The target is a DUF4440 domain-containing protein from Bacteroidota.

Target sequence: MKYFFVLILLGSLTANAQKEEENVKTPIQALFDGMRKADTALMRSSFAPNAQLQTIAKNKEGQMIVRSENIEEFIVSVAKAKEGALDERIKYDAIKIDADLASVWTPYQFYYNSAFSHCGVNSFQLVRLNGQWKIQYIIDTRRKQGCEGQ

Starting minibinder sequence: QYFSEEYYEELLEILKEMDEEMYEYIKGIIDEEEFIEELVEFLKEKGKDPIDAYLYLRFTGNIDKEFLEELKKKAEEYQ

Structure prediction before any mutation:
Amino acid sequence: MKYFFVLILLGSLTANAQKEEENVKTPIQALFDGMRKADTALMRSSFAPNAQLQTIAKNKEGQMIVRSENIEEFIVSVAKAKEGALDERIKYDAIKIDADLASVWTPYQFYYNSAFSHCGVNSFQLVRLNGQWKIQYIIDTRRKQGCEGQ
Amino acid sequence: QYFSEEYYEELLEILKEMDEEMYEYIKGIIDEEEFIEELVEFLKEKGKDPIDAYLYLRFTGNIDKEFLEELKKKAEEYQ
Repeated sequence: MKYFFVLILLGSLTANAQKEEENVKTPIQALFDGMRKADTALMRSSFAPNAQLQTIAKNKEGQMIVRSENIEEFIVSVAKAKEGALDERIKYDAIKIDADLASVWTPYQFYYNSAFSHCGVNSFQLVRLNGQWKIQYIIDTRRKQGCEGQ
Repeated sequence: QYFSEEYYEELLEILKEMDEEMYEYIKGIIDEEEFIEELVEFLKEKGKDPIDAYLYLRFTGNIDKEFLEELKKKAEEYQ
């Protein structure tokens, strides 16, 4: 009887950890569903205040830089696209949670108008604010070579 | 303004993915302002919305922010 209660408690802790991982995915899925639907309200709901989005890219001179994106400009540009045009398909390769911080590593393949465009990885930092996970930071890579299955 | 050779080749490959006829029209233009103006004019003459080139480049490539902003500006002037 004593060991039975211990096993039930351990099972509950494992179930709670898995539920928190699903909660962390919610704003990430809202972002990409929002892009896919051209739904700006859904996209805005995914971001923390003063969130930052960056891409590692080459500039005109061929130098590797970190390019920052204005979040509202990004959302507005998505709204100009046709529904279904912007289709980012991700895997959750790693989810690490400590208190109100989460780090998520998502390999992705991007499709434009149903045609394969490129792949890369999104590196997310999320924060839990008022009981809700929000995207605080994204930095990504983009490449057209070495994409799995392409 | 001039492009590095590597940047220009990437830009052209993305535009070729989008529209091979457009690529054939635009290749060889090395002045950035002229490139953007001719790209917009080509798309307009084909009855296409030039904002589609902006969206394609923005979401499919690693294109310079200033280039994208100027292209968007020129595309919206035709609206």

Every structure and every effect on binding here is a computed estimate, and none has been tested experimentally.

## Variant 1: positions 51, 56 and 59

We begin with p.Ile51Leu, p.Tyr56Phe and p.Phe59Tyr, all in the binder's fourth helix. In predicted binding, this variant underperforms the starting design, so we set it aside.

Binder Phe59 sits among target Phe74, Ser77, Val78, Leu86, Phe110 and Tyr112, a largely hydrophobic pocket. Tyrosine adds a hydrogen bond to Ser77 but loses Val78. Meanwhile, position 51 gives up a faint contact with target Lys80, and position 56 stays against Tyr112. Burying a hydroxyl may cost more than its hydrogen bond repays, but we cannot separate the edits.

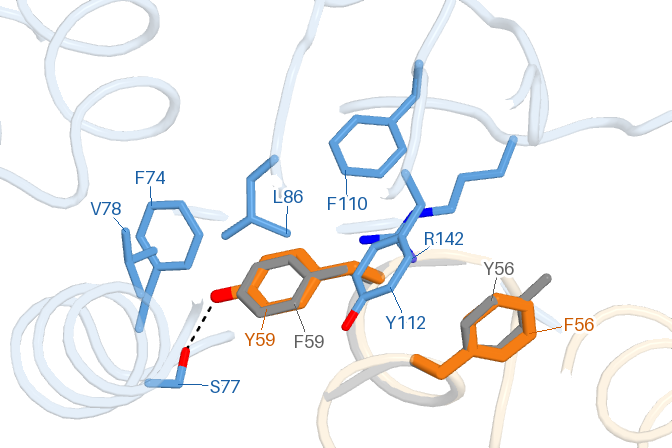
Binder p.Phe59Tyr and p.Tyr56Phe near target Phe74, Ser77, Phe110 and Tyr112, with old side chains gray, new ones orange and target residues blue. These views use one predicted model apiece and draw its polar contacts as dashes; the discussion ignores those that don't recur across predictions.

## Variant 2: position 72

Next is p.Lys72Leu, in the fifth helix. The summary for predicted binding is no real movement, and we keep the starting design.

The lysine has no lasting partner on the target, whereas leucine lies against target Lys80, whose long hydrocarbon stem offers a nonpolar surface. Binder Lys65 gains a salt bridge to target Glu73, but binder Phe59 loses target Tyr112. Perhaps these changes cancel.

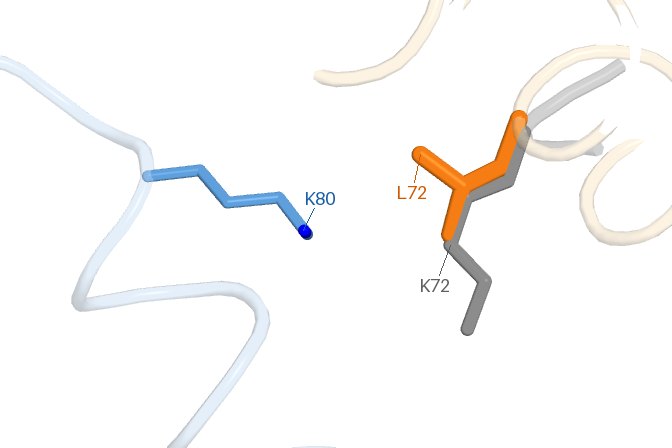
Binder p.Lys72Leu beside target Lys80.

## Variant 3: positions 3, 32 and 64

Here we combine p.Phe3Tyr, p.Glu32Leu and p.Asp64Leu. Our model suggests that together they hinder recognition of the target, so none is kept.

Binder Glu32 and Asp64 both form salt bridges with Lys60, on a target loop. Leu64 still touches that lysine and Tyr3 settles against it, but Leu32 loses contact, and the bridges are gone. Extra packing seems a poor substitute for complementary charge here.

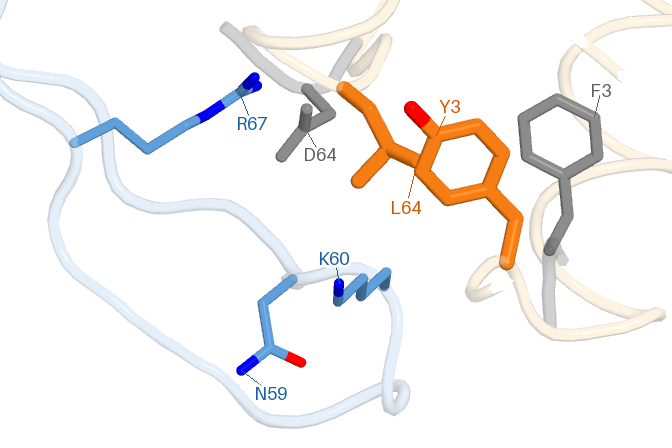
Binder p.Asp64Leu and p.Phe3Tyr with target Asn59, Lys60 and Arg67.

## Variant 4: position 7

Now, when it comes to p.Tyr7Pro, in the first helix, predicted binding stays about where it was, and we do not adopt it.

Proline gives up the tyrosine's contact with target Lys60, and binder Ser4 loses its backbone-to-backbone hydrogen bond to that residue. However, binder Glu66 picks up a salt bridge to the same lysine, which may compensate.

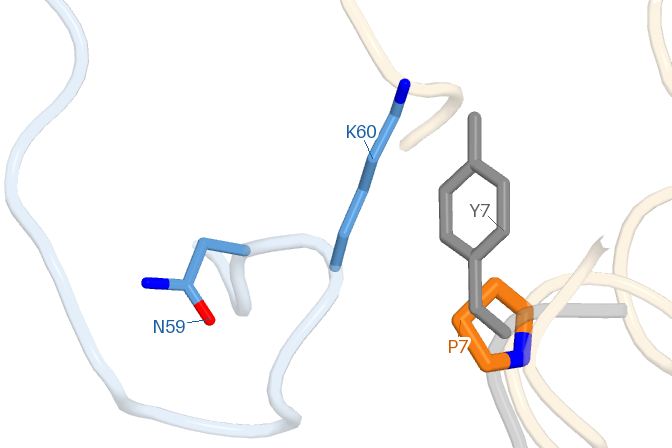
Binder p.Tyr7Pro with target Asn59 and Lys60.

## Variant 5: position 55

Relative to the best design so far, still our starting sequence, p.Leu55Gly makes the modelled interaction much weaker. We discard it.

From the fourth helix, the leucine rests on target Lys80 and Ala81. Glycine has no side chain to cover that patch and only grazes target Tyr112. It also tends to destabilize helices, so both lost packing and a looser helix could contribute.

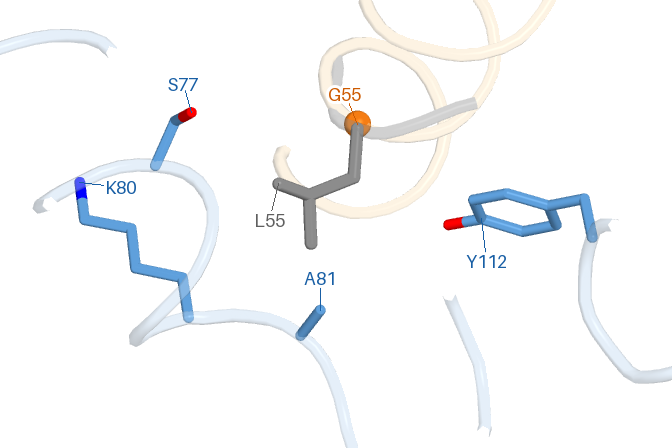
Binder p.Leu55Gly with target Ser77, Lys80, Ala81 and Tyr112.

## Variant 6: positions 54 and 59

Staying on that helix, we try p.Tyr54Trp with p.Phe59Ile. This variant's predicted binding falls far short of the best design so far, and we keep neither edit.

Tryptophan leans on target Ser77 and Lys80, where tyrosine only brushes Ser77. But of the pocket residues, Ile59 retains just target Phe110, although its backbone gains a hydrogen bond to target Arg142. Next door, binder Thr60 loses target Tyr112 and Lys144. A poorly filled pocket is a plausible cause, though the bulky tryptophan may share the blame.

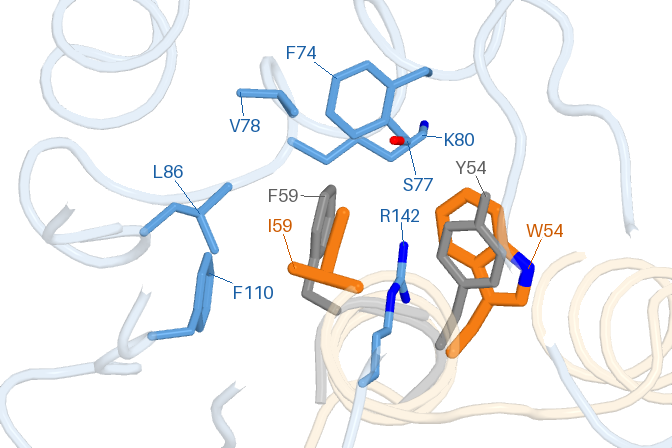
Binder p.Phe59Ile and p.Tyr54Trp with target Phe74, Ser77, Lys80 and Phe110.

## Variant 7: positions 7, 25 and 56

Take p.Tyr7Phe, p.Tyr25Glu and p.Tyr56Lys together. Predicted binding moves in no clear direction, so the starting design stands.

Phe7 still meets target Lys60, position 25 has no stable target contact either way, and Lys56 lies against target Tyr112 as the tyrosine does. The salt bridge from binder Glu17 to target Lys144 disappears. Positions 7 and 56 appear tolerant of these replacements.

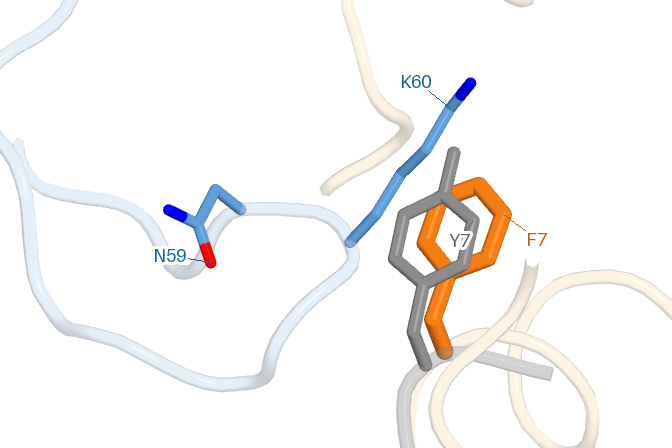
Binder p.Tyr7Phe with target Asn59 and Lys60.

## Variant 8: positions 58 and 72

Now we pair p.Arg58Lys with p.Lys72Leu. Our model suggests that this enhances recognition of the target, and we carry both edits forward.

Lys58, in the fourth helix, preserves the arginine's salt bridge to target Glu69, its packing against Ser77 and its backbone hydrogen bond to Arg142, but drops the hydrogen bond to Ser77. Leu72 again meets target Lys80. Since that leucine alone changes little, the lysine seems to make the difference, at least in its company. The contacts do not tell us why.

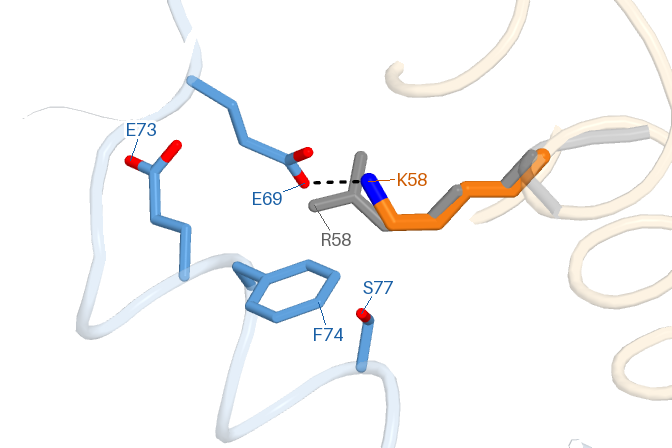
Binder p.Arg58Lys with target Glu69, Glu73, Phe74 and Ser77.

## Variant 9: positions 17 and 59

When it comes to p.Glu17Arg with p.Phe59Ser, predicted binding gets much worse, and both are dropped.

Small, polar serine reaches only Phe110 in the target's pocket, abandoning Phe74, Ser77, Val78 and Leu86. In the first helix, Arg17 replaces a salt bridge to target Lys144 with a positive charge close to it. Either the vacated pocket or the repulsion could hurt.

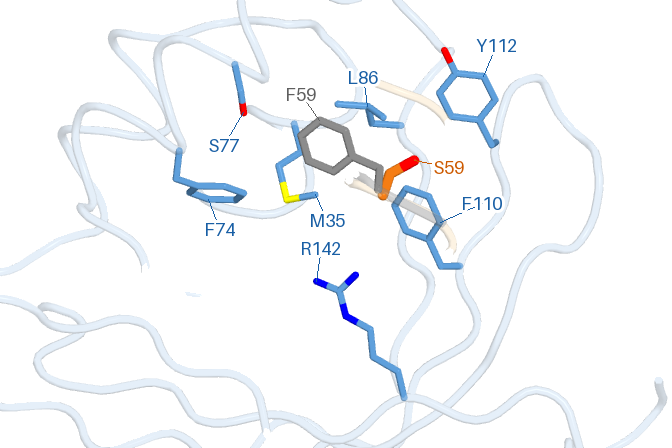
Binder p.Phe59Ser with target Phe74, Ser77, Leu86 and Phe110.

## Variant 10: positions 58 and 60

Relative to the best design so far, the reversal p.Lys58Arg together with p.Thr60Ile makes the computed interaction far weaker. Neither goes forward.

Arginine recovers its hydrogen bond to target Ser77. Thr60, at the end of the fourth helix, touches target Tyr112 and Ser117 and makes a backbone hydrogen bond to Lys144. Isoleucine keeps Ser117 and reaches Phe110, but loses the others. This sequence differs from variant 2 only at position 60, and that variant roughly matches the start, so the size of the fall suggests that losing threonine adds its own cost.

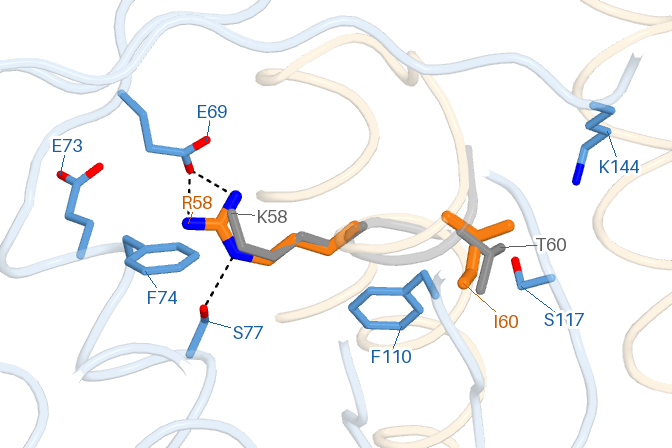
Binder p.Thr60Ile and p.Lys58Arg with target Glu69, Ser77, Phe110, Ser117 and Lys144.

## Variant 11: positions 17 and 59 again

This time the edits are p.Glu17Ile and p.Phe59Ile. The variant is predicted to underperform the best design so far by a wide margin, so we leave it.

Ile17 touches target Lys144 but cannot pair with its charge. Ile59 contacts target Phe74, Leu86 and Phe110 and gains a backbone hydrogen bond to Arg142, yet misses Ser77 and Val78. Hydrophobicity alone may not replace a flat aromatic ring, although the lost salt bridge complicates that reading.

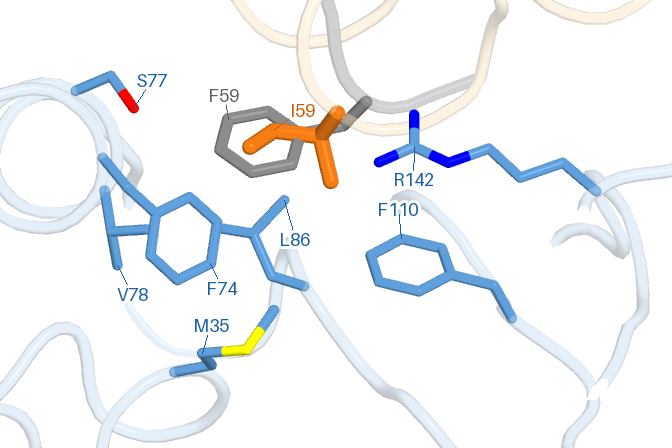
Binder p.Phe59Ile with target Phe74, Val78, Leu86 and Phe110.

## Variant 12: positions 61 and 62

In the loop after the fourth helix, we have p.Gly61Glu and p.Asn62His. The direction of predicted binding is downward, and we keep the old loop.

Glu61 retains the backbone hydrogen bond to target Arg142 and adds a salt bridge to Lys144. His62, like asparagine, sits against target Ala57 and Arg142. But binder Thr60 loses its backbone hydrogen bond to Lys144. Glycine may permit a turn that larger residues strain, though the histidine could also matter.

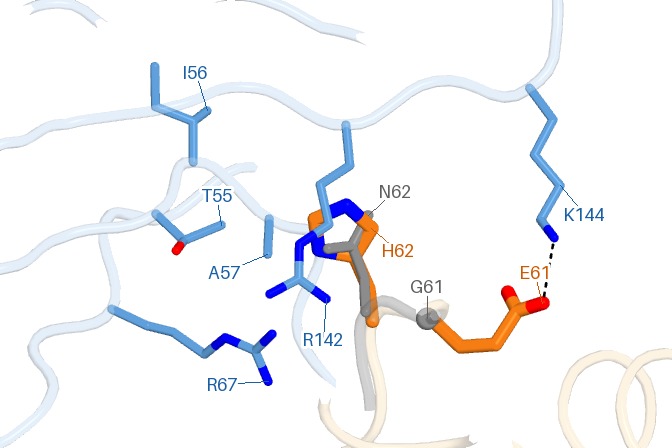
Binder p.Asn62His and p.Gly61Glu with target Ala57, Arg67, Arg142 and Lys144.

## Variant 13: position 4

We move to p.Ser4Pro, just before the first helix. Our model suggests that it enhances recognition of the target, so it joins Lys58 and Leu72.

Serine hydrogen-bonds to the backbone of target Lys60, whereas proline rests its ring against that residue. Elsewhere, binder Lys65 gains a salt bridge to target Glu73, and binder Asn62 loses target Arg142. Proline restricts the backbone, which may help hold this segment in a suitable shape.

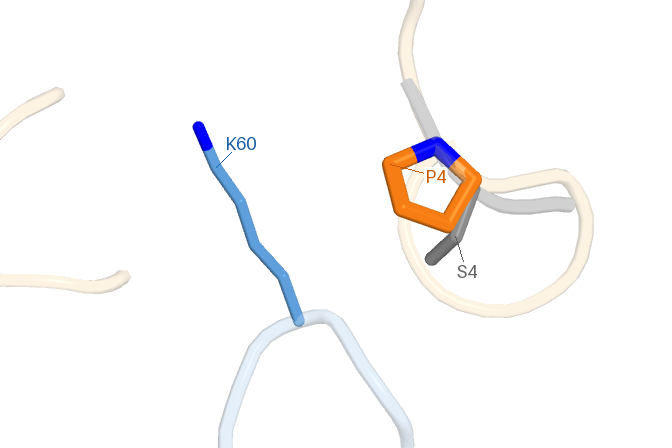
Binder p.Ser4Pro beside target Lys60.

## Variant 14: positions 14, 30 and 55

Now, with p.Ile14Leu, p.Ile30Tyr and p.Leu55Val, predicted binding gets better, and all three are carried forward.

Valine, though smaller than leucine, still covers target Lys80 and Ala81. Leu14 makes a new, glancing contact with target Lys144, while position 30 remains without a regular partner. Binder Asp52 gains a salt bridge to target Lys82, and binder Tyr54 now meets Lys80. The shorter valine might let its neighbors approach, but no variant isolates it.

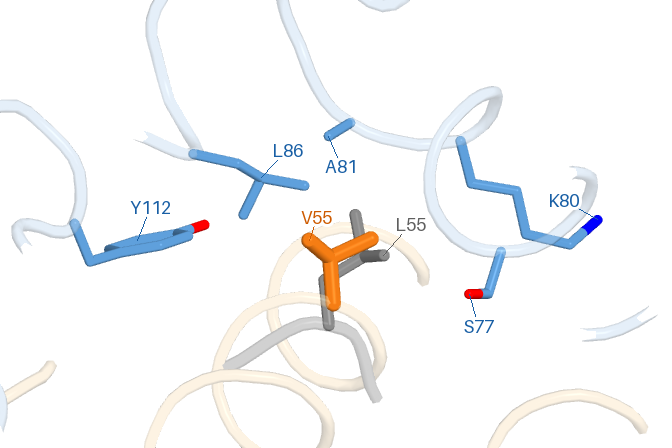
Binder p.Leu55Val with target Ser77, Lys80, Ala81 and Tyr112.

## Variant 15: position 54

Relative to the best design so far, p.Tyr54Phe makes the predicted interaction neither clearly stronger nor weaker, so tyrosine stays.

Both rings lie against target Ser77 and Lys80, which suggests that the hydroxyl adds little. Binder Lys58 loses its backbone hydrogen bond to target Arg142 without an evident penalty.

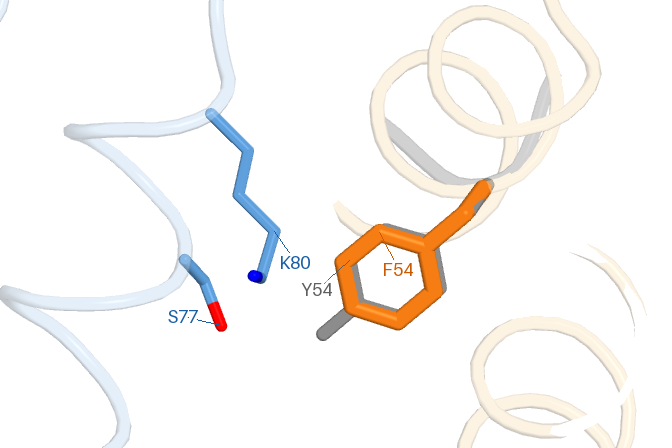
Binder p.Tyr54Phe with target Ser77 and Lys80.

## Variant 16: position 58

The p.Lys58Trp variant underperforms the best design so far in predicted binding, and we retain the lysine.

Tryptophan spreads over target Glu73 and Ser77 and keeps the backbone hydrogen bond to Arg142, but forfeits the salt bridge to Glu69. Binder Thr60 also loses its backbone hydrogen bond to target Lys144. This acidic spot appears to prefer a positive charge to a broad ring.

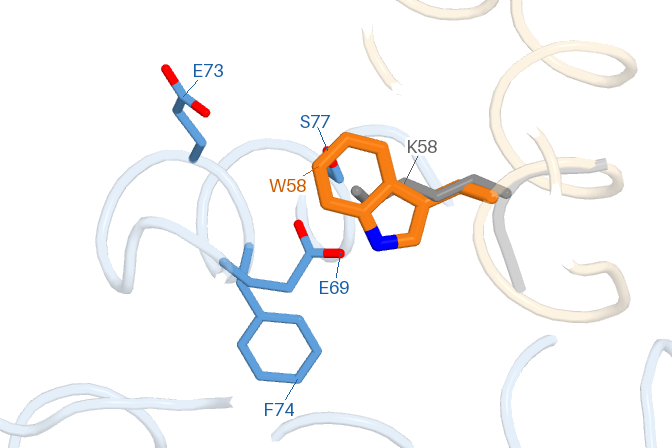
Binder p.Lys58Trp with target Glu69, Glu73, Phe74 and Ser77.

## What this target wants

The best design overall is variant 14, carrying p.Ser4Pro, p.Ile14Leu, p.Ile30Tyr, p.Leu55Val, p.Arg58Lys and p.Lys72Leu. Its predicted binding is far better than the start's, and its interface is modelled with confidence.

Final sequence: QYFPEEYYEELLELLKEMDEEMYEYIKGIYDEEEFIEELVEFLKEKGKDPIDAYVYLKFTGNIDKEFLEELLKKAEEYQ

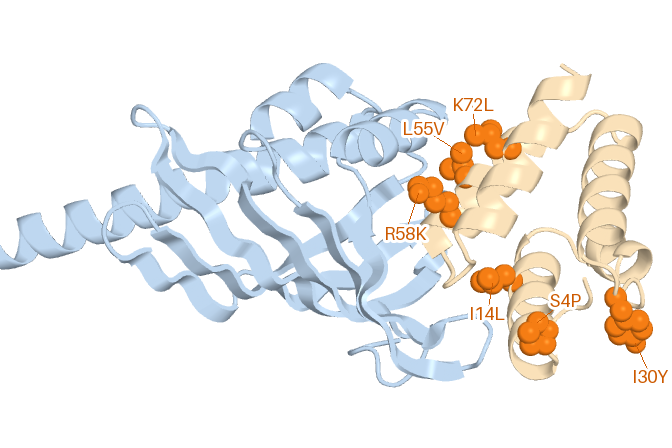
The whole final complex, with the target pale blue, the binder pale orange and side chains that differ from the start as orange spheres.

So, the predictions favor an interface built on the binder's fourth helix and the loop after it. At its center is Phe59, in the pocket of target Phe74, Ser77, Val78, Leu86 and Phe110. Every variant replacing it fares worse, though each includes other edits. Around it, they favor an aliphatic side chain such as valine at 55 for target Lys80 and Ala81, lysine at 58 for target Glu69, and the original Thr60, Gly61 and Asn62, a stretch whose backbone bonds to target Arg142 and Lys144. Binder position 54 accepts tyrosine or phenylalanine, and 7 and 56 look forgiving.

At the edges, the predictions favor binder Pro4 and acidic residues at 32 and 64 around target Lys60. They argue against glycine at 55, tryptophan at 58 and, less certainly, isoleucine at 60, larger residues at 61 and 62, a positive charge facing target Lys144, and trading salt bridges for hydrophobic contact.